Substitutions in an antibody Fv designed against holo-[acyl-carrier-protein] synthase

The target was holo-[acyl-carrier-protein] synthase from Bacillales.

Target sequence: MIIGTGIDITELERIEKMVQRQSAFVTRILTKNERERYEKLSSRRKVEFLAGRFAVKEAYSKALGTGIGKDFSFQDIEIMNDERGKPYIVTKQPLDASVHVSISHSAHYAIAQVIIERLSS

Starting Fv, with the heavy chain (HC) and light chain (LC) each numbered sequentially: VH: QVQLQQSGPRLVRPSQTLSLTCAISGDSITNSIYSWSWIRQSPSRGLEWLGRTYPYPSGSNKYAVSVESRITVNPDTSRNQFTLQLNSVTPEDTALYYCARGFVGDGSDRYIDYWGQGTLVTVSS VL: QSALTQPASVSGSPGQSITISCTGTSSDIGGGYDVHWYQQHPDKAPKVLLYEDDDRASGVSSRFSGSKSGNTASLTISGLQAEDQADYHCQSVDSGYDFVFGGGTKLTVL

Predicted complex (target, then binder):
């Protein structure tokens, strides 16, 4: 049974400007593990990665019905990838539910969808 | 600094099992952004990927089709190392064997950032 | 097993520029998968030189540059120096995320 959904769309140009304007932006959005991955990406993929991670974290908070920054920060959500590159979420506050993540990019946007479902009836 | 230190015998008889070990320092084998591969090099075939282990979070292995019936790659998280076992070797398995750390990006970003020193294994009677 | 195609050898004189090609198929390079380059001196392990088509590894000279178009990637070495004499390998992944290597190119500096 689906118990929550969230979607977010993020402009790549906006993210690029935020990185240029705020020296702490990357460290505020990404966890330590996410930053290690970010730093090993090419320049062109860094913006896509950061925008995608931002969009997933926003979509996740929407699926829960909460806001980022009050009791739940960007550092509390970590997106990892399996060996095939499929994203999944790890949180400090695990749910008794399955969380599904999808990320897509275009030339100008990153979009993320999060679906939370409970498997038992 | 990350280092991959290989060990194992350099001469193996045909039909026996080739076994090599790769010890990791400066990183953990459970680091979720890396995979751990065996690659060999010969004059006739160049560099040839044999297989990998990705022990965290789910623990998965993948092997090249050419050797998948004979190969096992085993992580040992307590010793921070991984091994290659290649069964039923023939002289065609004579090669310089490398272990390697691969970066696992979010798709197409799969390259090797550290290589072991290499072990020349000769398969001969 | 699929492999990427590289010339077996290339040569150049000190100060010249040379280019090494790496051609794949629609299932690897042509499918949008990145290309990486390794430099291997005699009796040494390979070392990452370029990653993700055109980004240089730490400590790599700006004389080394990369490009990619269609099914083909290229490594260019400008201002050729004696220490550039080595084997050069390209690498990508296929749609199953298996590593695929080129056959290697021996660069001779004359």
């Amino acid at each position: 049974m689906i118990i929550g959904t969230g979607i977010d769309i993020t402009e790549l140009e906006r993210i690029e400007k935020m990185v240029q304007r705020q020296s702490a932006f990357v460290t505020r959005i990404l966890t330590k593990n996410e930053r290690e991955r970010y730093e090993k990406l090419s320049s062109r993929r860094k913006v896509e990665f950061l925008a995608g991670r931002f969009a997933v974290k926003e979509a996740y908070s929407k699926a829960l019905g909460t806001g980022i920054g009050k009791d739940f920060s960007f550092q509390d959500i970590e997106i990892m990838n399996d060996e095939r590159g499929k994203p999944y979420i790890v949180t400090k506050q695990p749910l008794d539910a399955s969380v599904h993540v999808s990320i897509s990019h275009s030339a100008h946007y990153a979009i993320a969808q999060v679906i939370i479902e409970r498997l038992s009836s | 600094q990350v280092q991959l230190q290989q060990s194992g015998p350099r001469l193996v008889r045909p039909s026996q099992t080739l076994s090599l070990t790769c010890a990791i320092s400066g990183d953990s084998i459970t680091n979720s952004i890396y995979s751990w591969s065996w690659i060999r090099q010969s004059p006739s075939r160049g560099l040839e990927w044999l297989g990998r282990t990705y022990p965290y979070p789910s623990g998965s292995n993948k092997y090249a089709v050419s050797v998948e019936s004979r190969i096992t790659v085993n992580p040992d998280t307590s010793r921070n190392q991984f091994t290659l076992q290649l069964n039923s070797v023939t002289p065609e398995d004579t090669a310089l064997y490398y272990c390697a750390r691969g970066f696992v990006g979010d798709g197409s970003d799969r390259y090797i950032d550290y290589w072991g020193q290499g072990t020349l294994v000769t398969v001969s009677s | 097993q699929s492999a990427l195609t590289q010339p077996a050898s290339v040569s150049g004189s000190p100060g010249q520029s040379i280019t090494i090609s790496c051609t794949g198929t629609s299932s690897d390079i042509g499918g949008g998968y990145d290309v990486h380059w390794y430099q291997q001196h005699p009796d040494k392990a390979p070392k990452v030189l370029l990653y993700e088509d055109d980004d240089r590894a730490s400590g790599v000279s700006s004389r080394f540059s990369g490009s990619k178009s269609g099914n083909t990637a290229s490594l260019t070495i400008s201002g050729l120096q004696a220490e550039d004499q080595a084997d050069y390998h390209c690498q990508s992944v296929d749609s199953g995320y298996d590593f695929v290597f080129g056959g290697g190119t021996k660069l001779t500096v004359l």

All structures and effects on binding described here were computed, and none was measured.

(1) HC Y54->F, in CDR-H2, was predicted to stabilize the complex. The tyrosine had rested against target D82 and E83 and hydrogen-bonded to the backbone of target N81. Phenylalanine kept the packing without that bond, while HC D106 in CDR-H3 gained a hydrogen bond to target N81. The ring therefore seemed to be the useful part of the side chain, and the hydroxyl dispensable. This candidate replaced the starting design as the reference, on which the next was built.

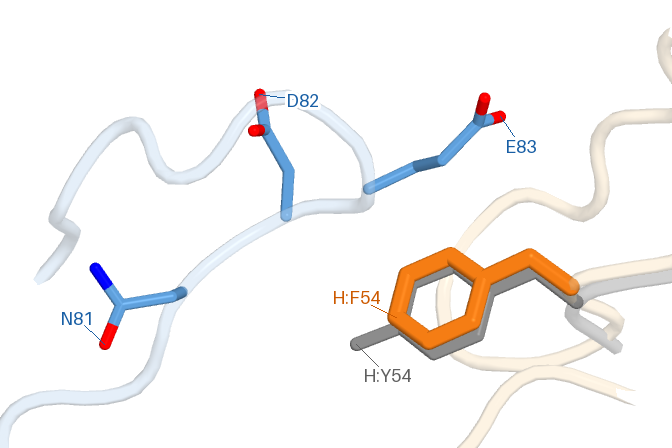
HC Y54->F beside target N81, D82 and E83, with the old side chain in gray, the new one in orange and target residues in blue. In every panel, a dashed line is a polar contact in that particular model; the description keeps to bonds found in a majority of the models.

(2) HC D109->I + LC D55->E gave a better predicted binder and became the reference. In CDR-H3, the isoleucine replaced a salt bridge to target R45 with packing against the same residue, whose methylene groups offer some nonpolar surface. In CDR-L2, the glutamate preserved the aspartate's contact with target S42 and its hydrogen bond to the backbone of target S43. It also hydrogen-bonded to the side chain of that serine, plausibly through its longer reach. This comparison did not separate the two contributions.

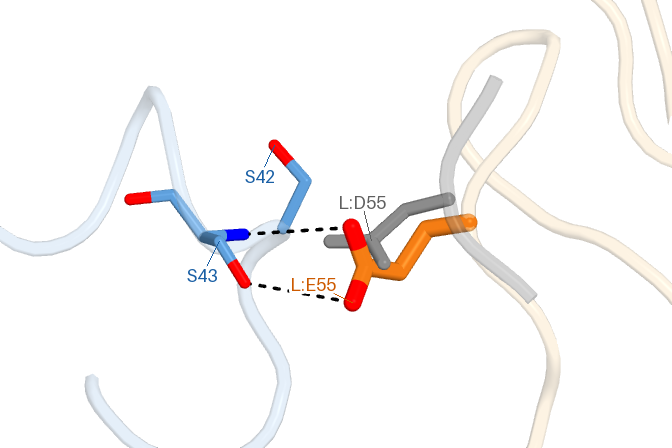
LC D55->E with target S42 and S43.

(3) HC Y34->L + HC P57->L + HC D113->F + LC D54->Y was predicted to destabilize the complex greatly. In the reference, HC Y34 in CDR-H1 hydrogen-bonded to target E36, and HC P57 in CDR-H2 grazed target Y88. HC D113 in CDR-H3 and LC D54 in CDR-L2 formed salt bridges with target K40 and R44, respectively. The candidate could not be placed reliably on the target, so its contacts were unknown. Removing acidic partners from a basic surface was a plausible cause, although no single substitution could be blamed.

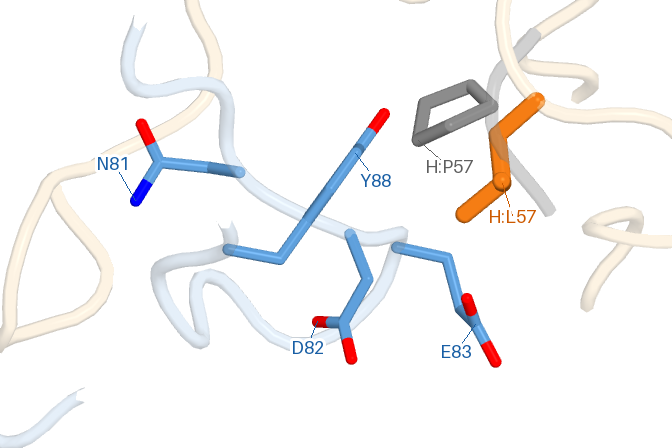
HC P57->L near target N81, D82, E83 and Y88.

(4) With HC F54->N + HC Y111->D + LC E52->Q + LC E55->L, the Fv was a far poorer predicted binder, and its binding geometry was uncertain. The HC substitutions removed the ring lying on target D82 and E83 and the CDR-H3 tyrosine that hydrogen-bonded to the backbone of target K40. In CDR-L2, LC E52 had hydrogen-bonded to target S42 and R44 and paired with the charge of target R45, while LC E55 had bonded to target S43. Glutamine cannot form a salt bridge, and a leucine side chain cannot hydrogen-bond, so several losses may have added up.

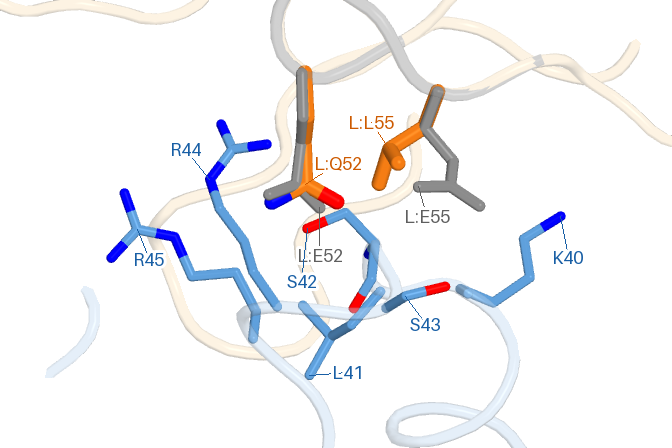
LC E52->Q + LC E55->L, superimposed on the reference pose, with target residues K40 through R45.

(5) The CDR-H2 pair HC F54->I + HC S60->T was predicted to be strongly destabilizing. HC F54 had covered target D82 and E83, and HC S60 had hydrogen-bonded to the latter. No dependable model of the new interface emerged. Both incoming side chains branch close to the backbone and may have fitted this loop badly, and isoleucine lacks the flat face of a ring, but their effects could not be told apart.

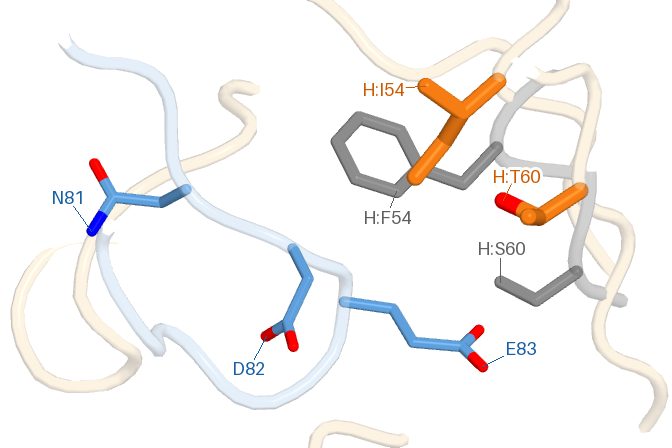
HC F54->I + HC S60->T with target N81, D82 and E83.

(6) HC D113->E, in CDR-H3, produced a much poorer predicted binder. Aspartate had both packed against target K40 and formed a salt bridge with it, whereas glutamate retained only the salt bridge. HC Y34 gained a hydrogen bond to the same lysine, and LC Y51 lost its contact with target S42. Because the charge was unchanged, the result suggested that side-chain length mattered, with the extra methylene perhaps disturbing the fit around the lysine.

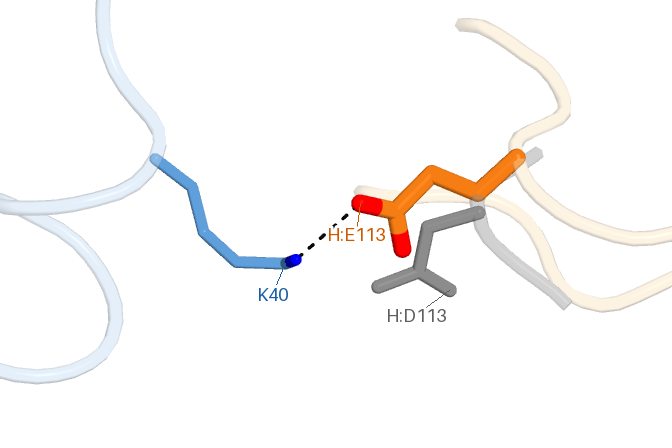
HC D113->E opposite target K40.

(7) HC I33->V, in CDR-H1, was predicted to stabilize the complex and was carried forward. Valine lay against target E36 and R37 just as isoleucine had, so the contacts did not explain the gain. The smaller branched side chain may simply have been easier to accommodate against this helix.

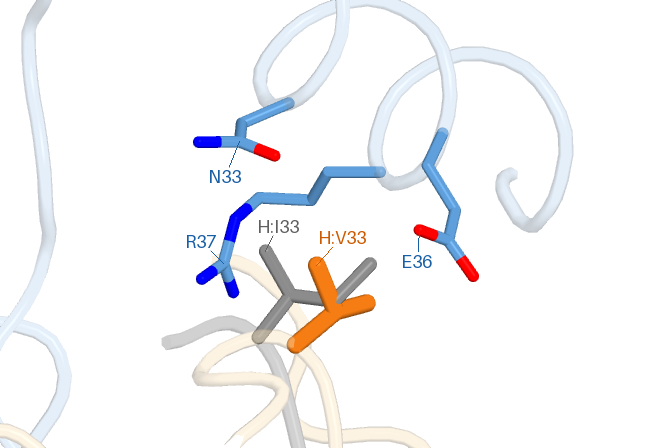
HC I33->V alongside target N33, E36 and R37.

(8) The candidate carrying HC N31->R, also in CDR-H1, was a far poorer predicted binder than the new reference. A hydrogen bond to target E36 became a salt bridge, HC Y34 gained packing against target K40, and LC D34 paired with target R45. A close approach of like charges between HC D27 and target E36 also disappeared. Against these apparent gains, packing was lost between HC D113 and target K40 and between LC Y51 and target S42. The same losses had accompanied candidate 6, suggesting that the long arginine bought its salt bridge at the cost of fit elsewhere.

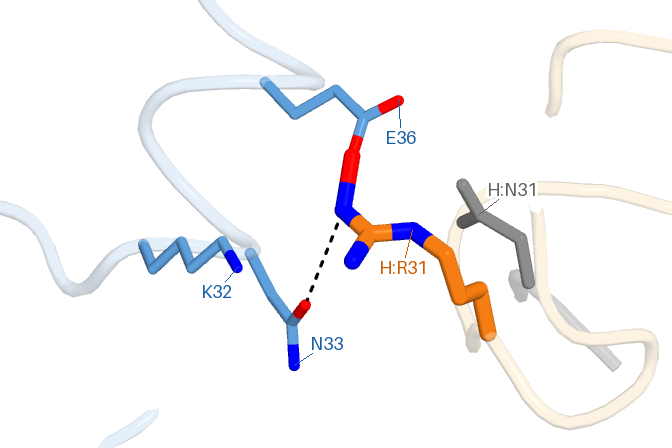
HC N31->R with target K32, N33 and E36.

(9) HC S60->G + HC S108->P left the predicted stability of the complex essentially unchanged, and the reference was retained. Glycine gave up the CDR-H2 hydrogen bond to target E83, while neither serine nor proline at HC 108, in CDR-H3, made a lasting contact with the target. LC D34 in CDR-L1 gained salt bridges to target R44 and R45. Either the lost hydrogen bond contributed little or the other changes offset it.

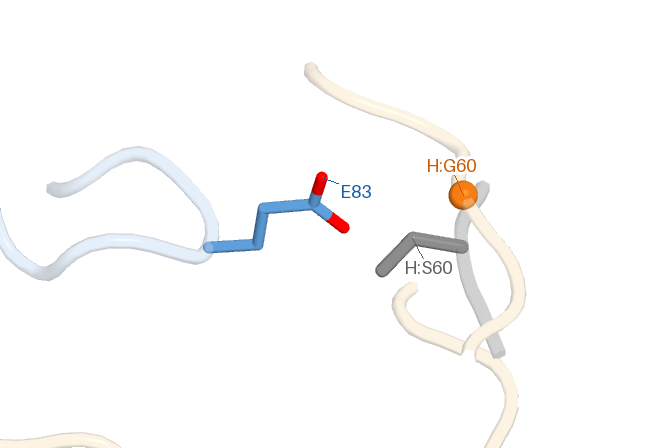
HC S60->G next to target E83.

(10) HC V104->L, in CDR-H3, was predicted to destabilize the complex. Leucine kept the hydrogen bond from its own backbone to target R37 but added no side-chain contact. Elsewhere, HC Y34 took the place of HC D113 in packing against target K40, LC D34 paired with target R45, and LC E55 lost its bond to the backbone of target S43. Moving the branch point away from the backbone may have changed how the loop sat, although the mixed contact changes gave no clear cause.

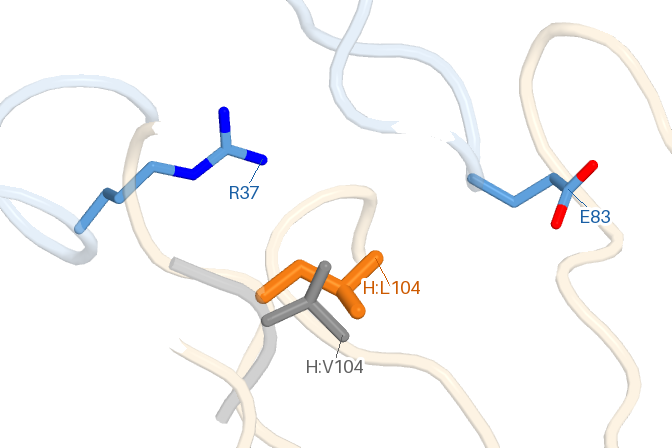
HC V104->L with target R37 and E83.

(11) HC V104->I + HC S108->P + HC R110->H + LC V93->L yielded a better predicted binder, and all four substitutions entered the reference. Isoleucine, which shares valine's beta branch, preserved the backbone hydrogen bond to target R37 and also packed against target E83. The proline only brushed target R84. The histidine lost the arginine's hydrogen bond to the backbone of target E83 and kept only marginal contact. LC position 93, in CDR-L3, had no persistent target contact before or after, and LC D34 gained a salt bridge to target R45. The added packing and a stiffer CDR-H3 were possible explanations, but neither was isolated.

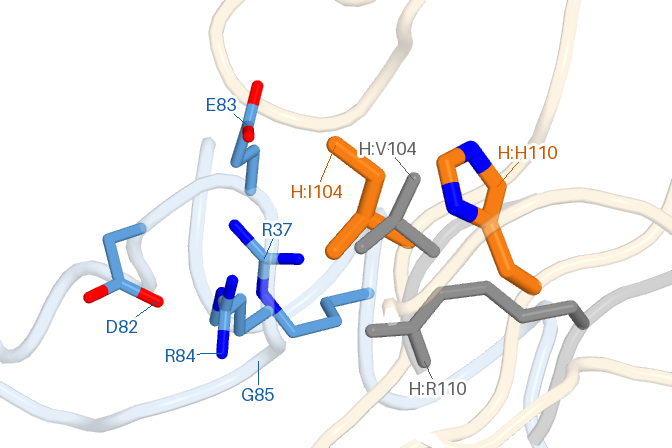
HC V104->I + HC R110->H with target R37 and D82 through G85.

(12) For HC G105->Y + HC G107->N + HC D113->E + LC E55->Q, the prediction was a large destabilization, with no well-defined bound arrangement. In the reference CDR-H3, HC G105 lay just within reach of target R37, L41, N81 and G85, and HC G107 shared a main-chain hydrogen bond with target G85. Larger residues may have crowded this turn. The candidate also neutralized LC E55 beside target S42 and S43. However, HC D113->E had been very unfavorable alone and could have accounted for much of the effect.

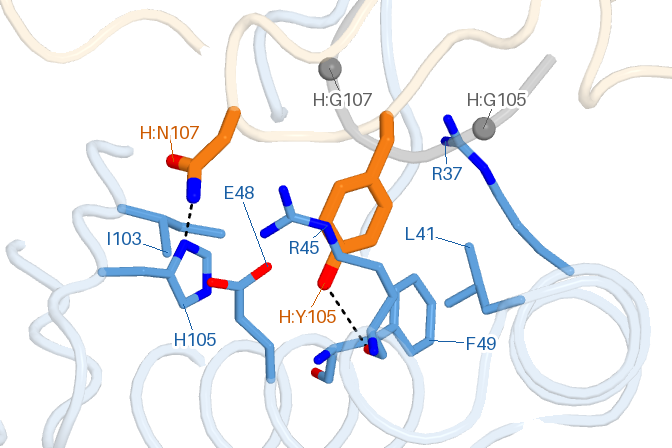
HC G105->Y + HC G107->N among target residues including R37, L41, R45 and F49.

(13) HC G107->S + LC Y51->E made the Fv a poorer predicted binder. The CDR-H3 serine lost the main-chain bond to target G85 and only skimmed target R45. At the LC framework position, tyrosine packing against target S42 gave way to a glancing contact with target K40. The hydrogen bonds from HC Y111 to target K40 and from LC E55 to target S43 also disappeared. An extra acidic group near this basic surface apparently could not make up for the lost fit, whichever substitution was responsible.

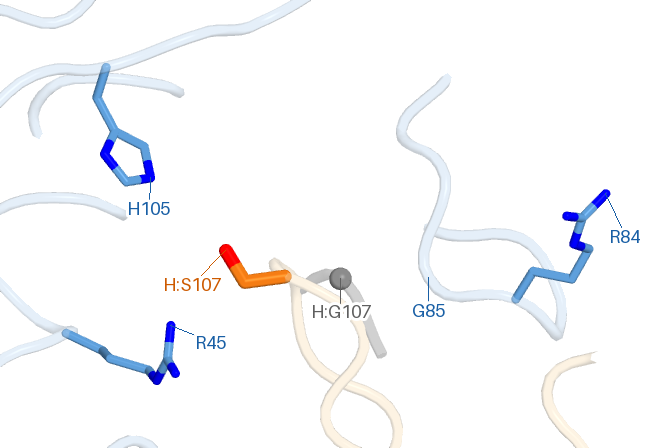
HC G107->S with target R45, R84, G85 and H105.

(14) HC I109->D, which restored the starting residue in CDR-H3, was predicted to destabilize the complex. Packing against target R45 was lost, and the aspartate did not recover its original salt bridge, making only slight contact with target L41. HC Y34 also disengaged from target E36, and HC G107 from target G85. This single substitution showed that the predictions favored isoleucine in this background, and suggested that it had contributed to the gain in candidate 2.

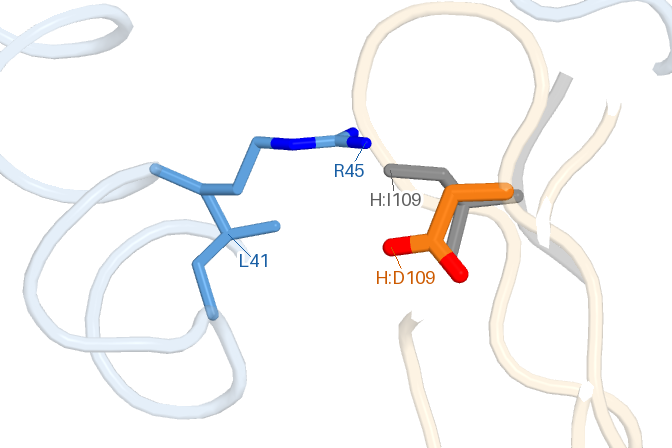
HC I109->D near target L41 and R45.

(15) HC I104->S resulted in a much poorer predicted binder. Serine maintained the backbone bond to target R37 but no longer packed against target E83. Although HC G105 gained a backbone bond to target R37, hydrogen bonds were lost from HC D106, HC G107 and LC E55 to target N81, G85 and S43, respectively. Taken with the leucine result, this suggested that HC 104 supported CDR-H3 best when both nonpolar and beta-branched.

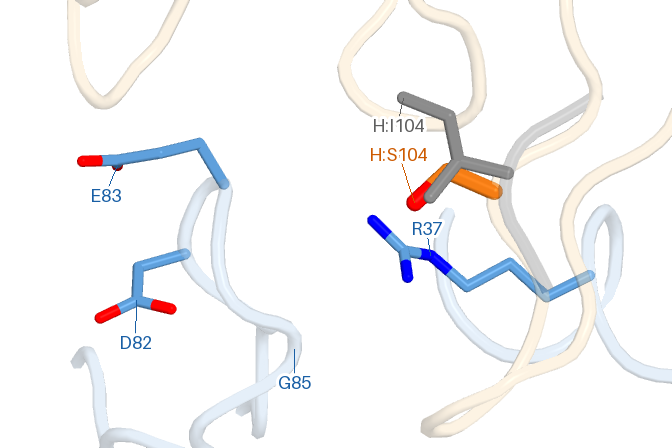
HC I104->S with target R37, D82, E83 and G85.

(16) HC R52->D + LC Y97->F was predicted to destabilize the complex severely. The CDR-H2 arginine had only lightly touched target E83, and the aspartate made no sustained contact. In CDR-L3, phenylalanine lay against target R84 as tyrosine had. These small contact changes did not explain so large an effect. Reversing a charge near the acidic target loop may have been unfavorable, but a role for the tyrosine hydroxyl could not be excluded.

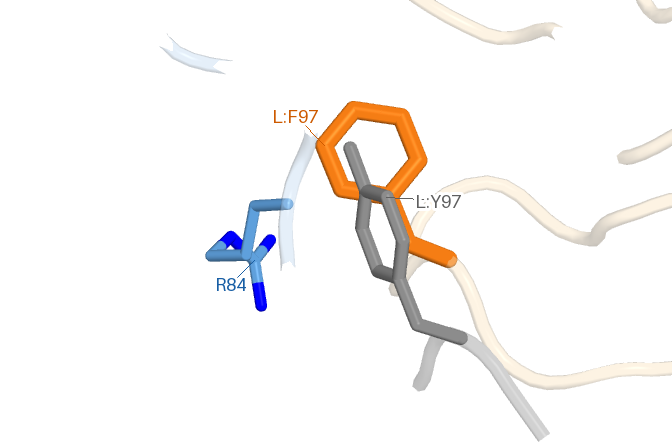
LC Y97->F beside target R84.

The best design overall was candidate 11, a far better predicted binder than the starting Fv, with a confidently modelled interface. It carried HC I33->V + HC Y54->F + HC V104->I + HC S108->P + HC D109->I + HC R110->H + LC D55->E + LC V93->L.

Final sequence: VH: QVQLQQSGPRLVRPSQTLSLTCAISGDSITNSVYSWSWIRQSPSRGLEWLGRTFPYPSGSNKYAVSVESRITVNPDTSRNQFTLQLNSVTPEDTALYYCARGFIGDGPIHYIDYWGQGTLVTVSS VL: QSALTQPASVSGSPGQSITISCTGTSSDIGGGYDVHWYQQHPDKAPKVLLYEDDERASGVSSRFSGSKSGNTASLTISGLQAEDQADYHCQSLDSGYDFVFGGGTKLTVL

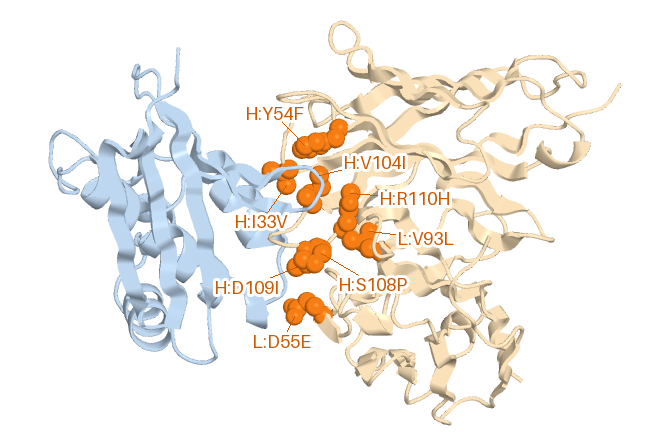
The whole final complex, with the target in pale blue, the binder in pale orange and side chains that differ from the start as orange spheres.

Along the basic target stretch from K40 to R45, the predictions favored acidic side chains of suitable length. Aspartate was preferred to glutamate at HC 113, opposite target K40. LC D34, E52, D53 and D54 paired with target R44 or R45, and LC E52 and E55 hydrogen-bonded to target S42 and S43, although these LC positions were not tested singly. Packing complemented the charges, with HC V33 and Y34 against target E36, HC F103 across target R37, K40 and L41, and LC Y51 against target S42. At HC 109, isoleucine was favored over aspartate even beside target R45.

Around target N81 to G85, the predictions favored phenylalanine at HC 54 and a nonpolar, beta-branched residue at HC 104. The adjoining turn, with glycines at HC 105 and 107, bonded to the backbone of target G85 and presented HC D106 to target F49, R53 and N81. The predictions argued against arginine at HC 31 and against leucine or serine at HC 104. With less certainty, because the substitutions came in groups, they also disfavored enlarging the turn glycines, removing acidic partners of the basic stretch and placing a negative charge at HC 52. Overall, they favored preserving close fit over adding charged contacts at its expense.